The starting design is a nanobody of 119 residues, modelled against the molybdopterin synthase sulfur carrier subunit from the Bacteroidota/Chlorobiota group. Every structure and every verdict on binding here comes from computation, not experiment.

Target: MKVTVKYFGVIAETVGKSEEVLELEQGLSVKELKDQQIKKYQISDAASLQIAVNQNLNKEVELKDGDEVAFLPPFAGG

Starting design: QVQLVESGGGLVQAGGSLRLSCTASGRTEEIDQAAWFRQAPGKEREFLATVDPSGDLNYYMDSVKGRFTISRDKGKNTVYLQMDSLKPEDTAVYYCTATFDNKKYKAYWGQGTQVTVSS

The predicted pose of the binder on its target:
């Protein structure tokens, strides 16, 4: 399945790109994608990384073909 | 000291439109990553949309996708939220948040602006 990943803020600087299309195995979860990309790009402060996908922020869901996933820096509440 | 100041909120009938603005005061740093959140009474704060420093890459939560548009004007150090096809469910305090180009891990928040959508 194909998923578009968008990287925002300092995440994009660490990754070296703002967007990429990934070919993923069917049934891959949001957590699995997050862990995979953290390892691949050595993203620091990964515990505070926020993931948005299909109207869900920081929720564990199964990815579907054509999904858009946003890797967001923390917007810590003041 | 830098502050984010929201404006453009108010009372509007369902189906109407509002444009919110968020301006960095002090003019010392450029807005880097920006986002809009809202909080309705008795509910948790909800992420709505974000825009990257170039203004070209954005992401929208489905609740507002197709109705709201986030944008920015780098020359004015300002971020906008154009809200169309407003519904009573959009009634909330809307908050702007942003990082700045000299400190990209620290998010600053505005005071919020009230949007009330009547039926």
């Amino acid at each position: 399945m194909k998923v578009t990943v968008k990287y925002f803020g300092v995440i994009a600087e660490t990754v070296g790109k703002s967007e990429e299309v990934l070919e993923l195995e069917q049934g891959l979860s949001v957590k699995e994608l997050k862990d995979q990309q953290i390892k691949k790009y050595q993203i620091s402060d990964a515990a505070s990384l926020q993931i948005a996908v299909n109207q869900n922020l920081n929720k564990e869901v199964e990815l579907k073909d054509g999904d858009e996933v946003a890797f967001l820096p923390p917007f810590a509440g003041g | 000291q830098v502050q984010l100041v929201e404006s453009g909120g108010g009372l509007v009938q369902a189906g109407g439109s509002l444009r919110l603005s968020c301006t960095a005061s002090g003019r010392t740093e450029e807005i880097d990553q920006a986002a809009w959140f809202r909080q309705a009474p008795g509910k948790e704060r909800e992420f709505l949309a974000t825009v990257d420093p170039s203004g070209d890459l954005n992401y929208y939560m489905d609740s507002v996708k197709g109705r709201f548009t986030i944008s920015r004007d780098k020359g004015k150090n300002t971020v906008y939220l154009q809200m169309d096809s407003l519904k009573p469910e959009d009634t909330a305090v809307y908050y702007c948040t942003a990082t700045f180009d000299n400190k990209k891990y620290k998010a600053y928040w505005g005071q919020g602006t009230q949007v009330t959508v009547s039926s």

Numbering is sequential along each chain, not by an antibody scheme. The binder's CDR2 lies across the target's strands, around Phe8. The target's Phe75, near its C-terminus, nestles among the binder's Gln33, Ala35, Phe37, Thr97, Ala107 and Trp109, while CDR3 reaches the helical target residues Val10 and Glu13. Each candidate is built on, and compared with, the best design so far, called the incumbent.

Problem: Does the Y59G candidate outperform the incumbent at binding?

Solution: No, they are predicted to perform alike. In CDR2, Tyr59 lies against the target's Phe8, Ala52, Glu68 and Ala70 and hydrogen-bonds to its backbone. Glycine only grazes Phe8. The pose shifts, and the binder's Phe47 finds the target's Phe8 and Gln55, which may offset the loss. Tyr59 stays.

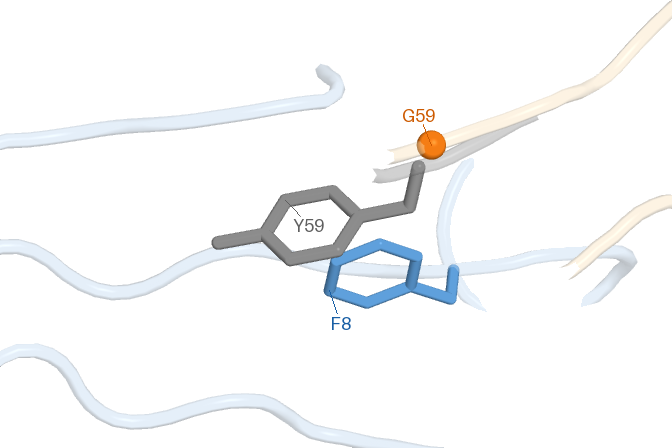
Y59G beside the target's Phe8, with the old binder laid onto the new pose; in close-ups the old side chain is gray, the new one orange and target residues blue. Throughout, dashed lines are the polar contacts of just the one model drawn; the text counts only contacts that most of the models share.

Problem: Should L57K go into the affinity-maturation round?

Solution: It is optional, since predicted binding seems unaffected. Leu57 of CDR2 covers the target's Lys6, Phe8 and Ser18. Lysine keeps only Phe8, and two neighboring hydrogen bonds disappear. Its long hydrocarbon stem may stand in for leucine well enough. The incumbent is unchanged.

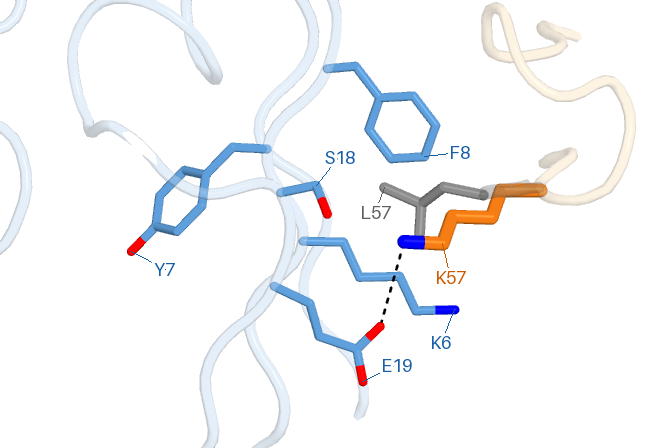
L57K with the target's Lys6, Phe8, Ser18 and Glu19.

Problem: Does K104Y affect how the binder binds the target?

Solution: It seems to: predicted binding weakens. Lys104 in CDR3 forms a salt bridge with the target's Glu13, which uncharged tyrosine cannot reproduce. The candidate has no reliable pose, so blaming the lost charge is an inference. Lysine stays.

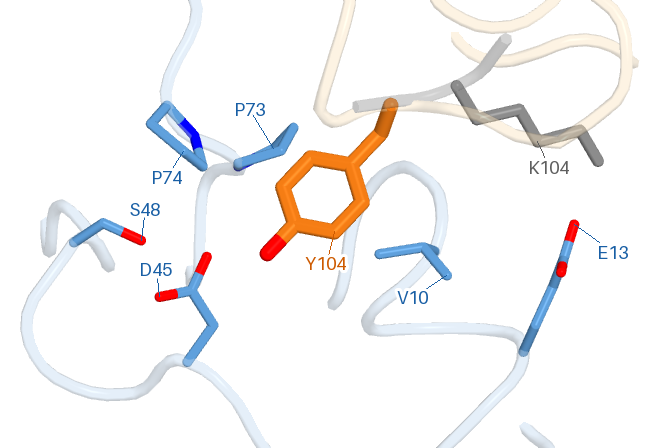
K104Y with the target's Val10, Glu13 and Asp45.

Problem: Does K104G/Y105F weaken or strengthen binding?

Solution: It weakens it, by prediction, and the pose is again uncertain. Glycine gives up the bridge to the target's Glu13, and phenylalanine removes the hydroxyl from a CDR3 ring that rests on the target's Val10. The lost charge would fit the previous result, but the two effects cannot be separated. Neither replacement is kept.

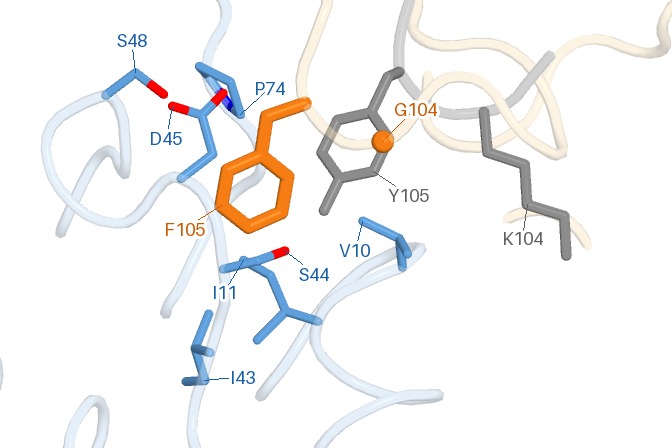
K104G/Y105F with the target's Val10, Ile11 and Pro74.

Problem: Is this binder improved by N58A?

Solution: It appears not; predicted binding is much the same. Asn58 in CDR2 hydrogen-bonds through its backbone to the target's Lys6. With alanine that bond goes, as does one from the binder's Tyr59 to the target's Ala52, leaving position 58 just brushing Phe8. Neither bond seems essential, and the incumbent stands.

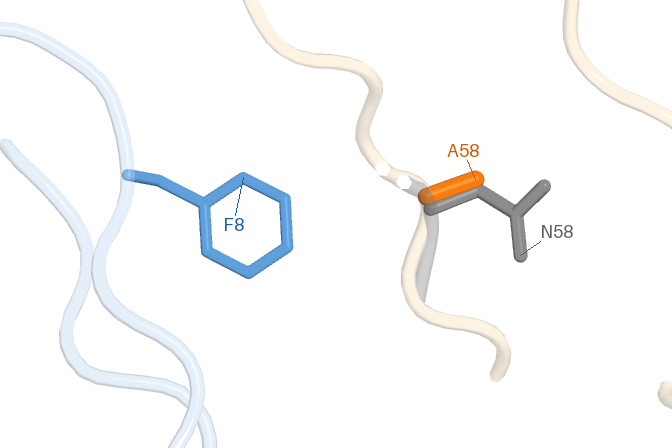
N58A near the target's Phe8.

Problem: Does D52Y improve complementarity at the interface?

Solution: No, predicted binding worsens. Asp52 of CDR2 sits at the fringe of the target's Phe8. An aromatic partner might seem suitable there, yet the tyrosine candidate cannot be placed with confidence, perhaps because the larger side chain lacks room. Asp52 remains.

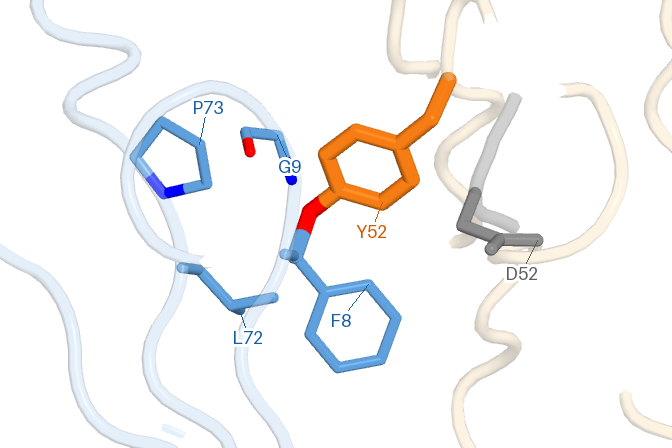
D52Y with the target's Phe8, Gly9, Leu72 and Pro73.

Problem: Does the T50D candidate bind better than the incumbent?

Solution: No, it is predicted to underperform. Thr50 in CDR2 presses against the target's Phe8, and with aspartate no dependable pose emerges. A charged carboxylate is probably a poor substitute for threonine's compact, partly nonpolar shape beside that ring. Threonine is retained.

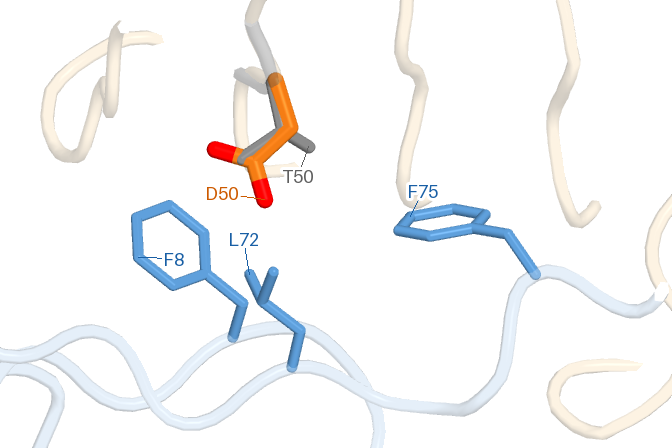
T50D laid onto the earlier design's pose, with the target's Phe8, Leu72 and Phe75.

Problem: Should N58D be taken into affinity maturation?

Solution: It is optional; computed binding holds steady. Aspartate is nearly the same shape as asparagine and preserves the backbone hydrogen bond to the target's Lys6. Its negative charge forms no salt bridge with that lysine, and the incumbent stays.

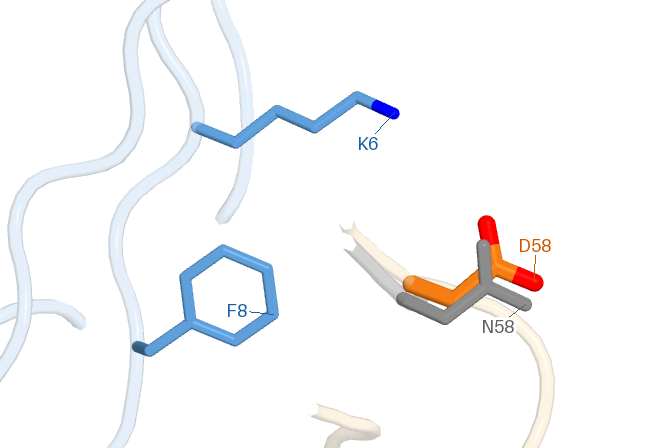
N58D with the target's Lys6 and Phe8.

Problem: Does S54D/L57I have any effect on binding?

Solution: It doesn't appear to in the model. CDR2 position 54 makes no lasting target contact as either residue. Ile57, like lysine earlier, holds the target's Phe8 while releasing Lys6 and Ser18, which suggests that Phe8 is the contact that counts. Neither replacement is adopted.

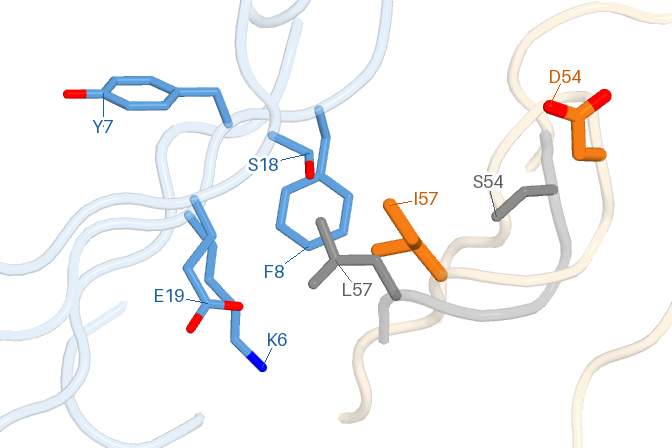
S54D/L57I with the target's Lys6, Phe8 and Ser18.

Problem: Does Q33M weaken or strengthen binding?

Solution: It strengthens predicted binding. Gln33 in CDR1 touches the target's Phe8, Gly9 and Phe75 and hydrogen-bonds to the Gly9 backbone. Methionine forfeits that bond but keeps all three neighbors and adds Pro73, while the binder's Phe47 gains the target's Ala52. A flexible nonpolar chain plausibly suits this greasy patch better than an amide. This candidate becomes the incumbent.

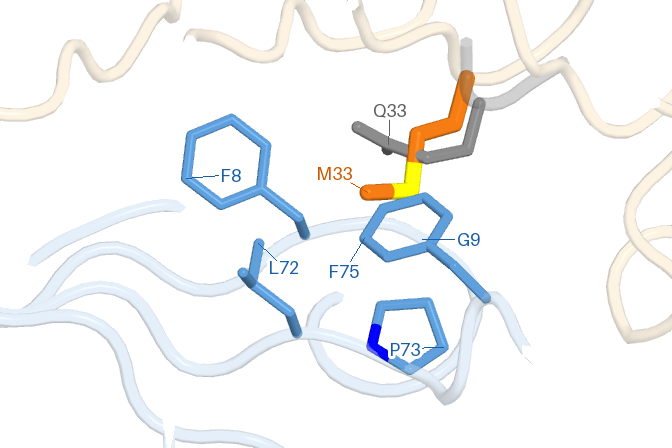
Q33M with the target's Phe8, Gly9, Pro73 and Phe75.

Problem: Is the binder improved by T50M?

Solution: It appears not; predicted binding worsens. Thr50 leans on the target's Phe8, and methionine leaves the pose unresolved. Since both a charged and a longer nonpolar residue fare badly here, threonine's small, branched shape may be what matters. It stays.

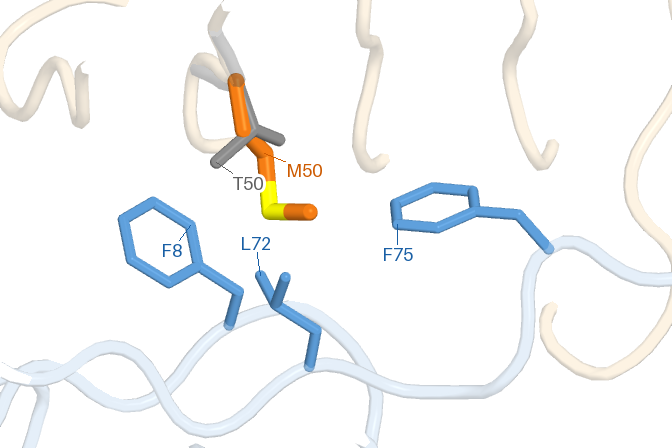
T50M laid onto the earlier design's pose, with the target's Phe8, Leu72 and Phe75.

Problem: Does Y59W improve complementarity with the target?

Solution: Yes, predicted binding improves. Like tyrosine, tryptophan contacts the target's Phe8, Ala52, Glu68 and Ala70. It trades Val69 for packing on Val53 and Asn54, and of tyrosine's hydrogen bonds it keeps only the one to the Glu68 backbone. The binder's Phe47 also reaches the target's Phe75. Although glycine was tolerated, a broader ring seems to make better use of this surface. The incumbent now carries Q33M/Y59W.

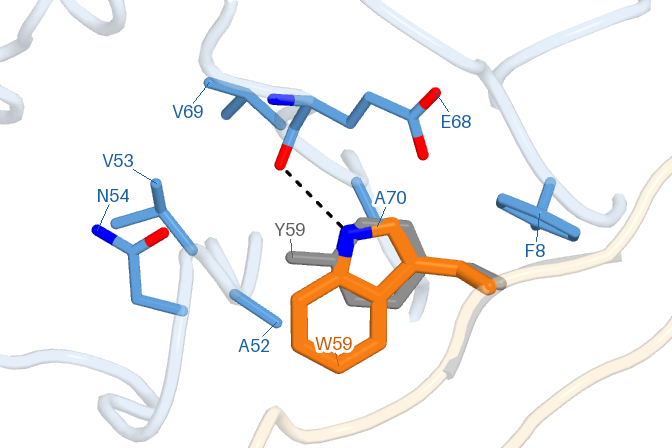
Y59W with the target's Phe8, Ala52, Val53, Asn54, Glu68 and Ala70.

Problem: Does the T97N candidate outperform the incumbent?

Solution: No, it underperforms in the prediction. At CDR3 position 97, asparagine touches the target's Phe75 as threonine does and adds a hydrogen bond to its backbone. Elsewhere, the binder's Phe47 loses the target's Ala52 and Leu57, and Trp59 loses packing on Glu68. Those losses may outweigh the new bond, and this candidate is set aside.

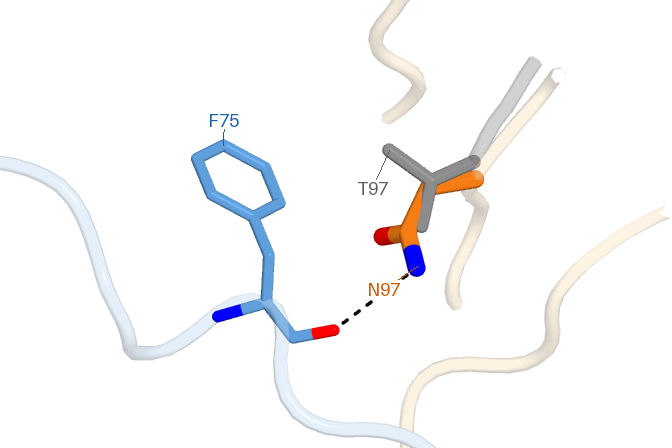
T97N beside the target's Phe75.

Problem: Should N58E go into the affinity-maturation round?

Solution: No; it seems to undermine predicted binding. Glutamate loses the backbone bond to the target's Lys6 and only skims Lys6 and Phe8. Alanine lost that bond harmlessly in an earlier incumbent, so the likelier cause is that the longer chain unsettles neighboring Trp59, which loses the target's Asn54 and its hydrogen bond to Glu68. Asn58 stays.

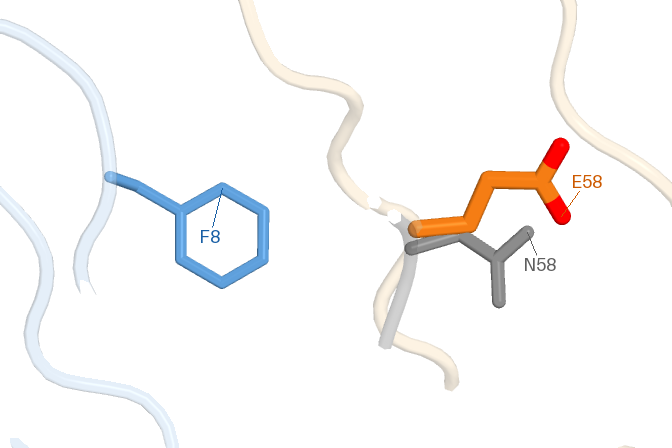
N58E near the target's Phe8.

Problem: Does D52E affect binding to the target?

Solution: It seems to: predicted binding weakens sharply. The binder's Asp52 now packs against the target's Phe8, and glutamate does too. However, the binder's Asp32 ends up near the target's Glu13, pairing like charges. Repulsion may contribute, and the tyrosine result also hints at limited room, but the contacts do not fully explain so large a drop. Aspartate is kept.

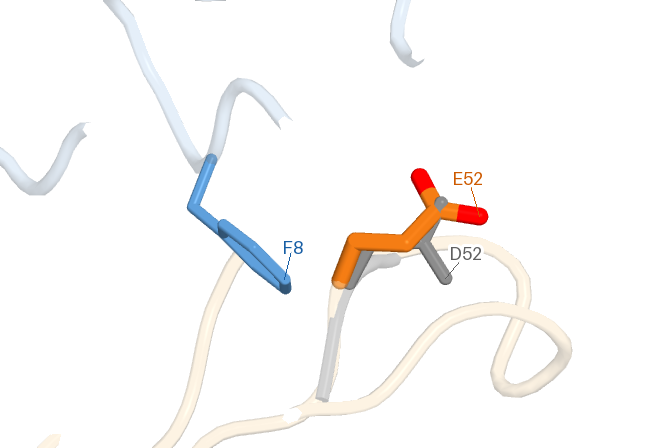
D52E beside the target's Phe8.

Problem: Does L57S weaken or strengthen binding?

Solution: It weakens modelled binding. In this incumbent the binder's Leu57 spans the target's Lys6, Phe8, Ser18 and Glu19, whereas serine hardly reaches the first three. Lysine and isoleucine, both tolerated earlier, still covered Phe8, so serine probably offers too little hydrocarbon for that ring. Leucine remains.

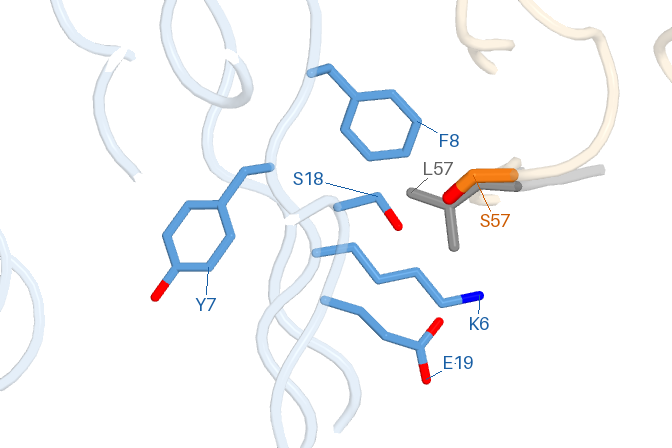
L57S with the target's Lys6, Phe8, Ser18 and Glu19.

Problem: Is this binder improved by T97N/Y105H?

Solution: It appears so, by prediction. Asn97 again bonds to the backbone of the target's Phe75, and His105 rests on the target's Val10 as tyrosine did. The binder's Phe47 still loses the target's Leu57, but the other losses seen with T97N alone are avoided. The smaller ring may let CDR3 settle more comfortably. Y105H is not tested alone, so it could help by itself or only in partnership. Both replacements join the incumbent.

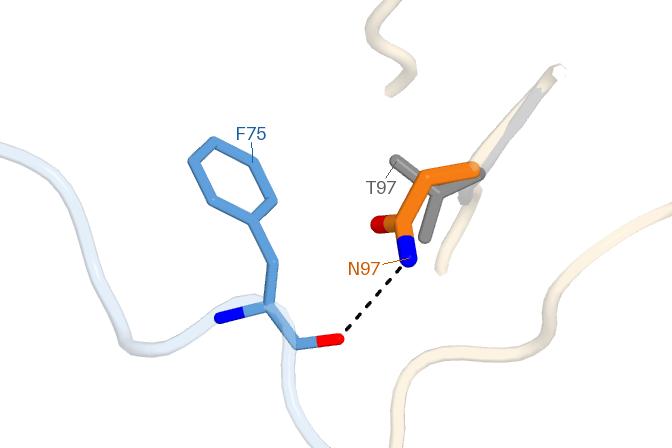
T97N, from the T97N/Y105H candidate, beside the target's Phe75.

Problem: Does A35W/N58Y improve complementarity at the interface?

Solution: No, predicted binding is far worse. Ala35 in CDR1 lines the pocket for the target's Phe75. Tryptophan touches that ring and adds Pro73, but the binder's Met33 and Phe47 both lose Phe75, which suggests crowding. Tyr58 meanwhile loses the backbone bond to the target's Lys6. Either replacement could be responsible, and neither is kept.

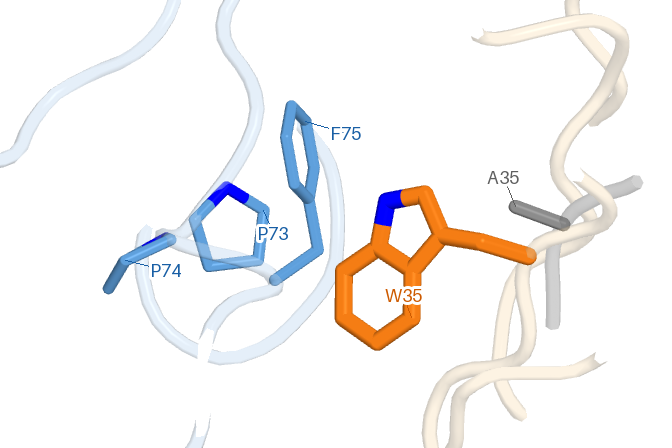
A35W, from the A35W/N58Y candidate, with the target's Pro73, Pro74 and Phe75.

The best design overall carries Q33M/Y59W/T97N/Y105H. It is predicted to bind far better than the start, with moderate confidence in the modelled interface.

Final design: QVQLVESGGGLVQAGGSLRLSCTASGRTEEIDMAAWFRQAPGKEREFLATVDPSGDLNWYMDSVKGRFTISRDKGKNTVYLQMDSLKPEDTAVYYCNATFDNKKHKAYWGQGTQVTVSS

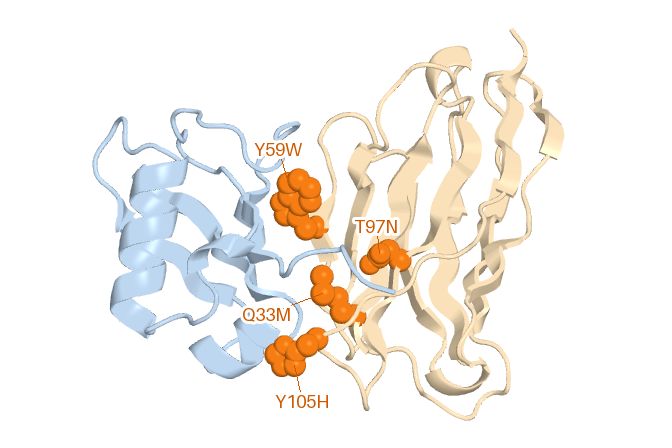
The whole final complex, with the target pale blue, the binder pale orange and side chains that differ from the start as orange spheres.

The predictions favor a binder organized around the target's two exposed phenylalanines, Phe8 and Phe75. On the binder, that means flexible, nonpolar Met33 bridging both, and a Phe75 pocket lined by small Ala35 and the aromatic framework residues Phe37, Phe47 and Trp109. Around Phe8, they favor compact Thr50 and Asp52, a side chain with substantial hydrocarbon at 57, and broad Trp59 reaching across to the target's Ala52 and Glu68. In CDR3, they favor positive Lys104 opposite the target's Glu13, and Asn97 at the Phe75 backbone when accompanied by His105 on Val10.

They disfavor enlarging binder positions 50 or 52, placing aspartate at 50, shrinking 57 to serine, lengthening 58 to glutamate, removing the lysine at 104, and adding bulk at 35 and 58 together. An extra hydrogen bond or contact does not guarantee better predicted binding, particularly when the surrounding packing loosens to accommodate it.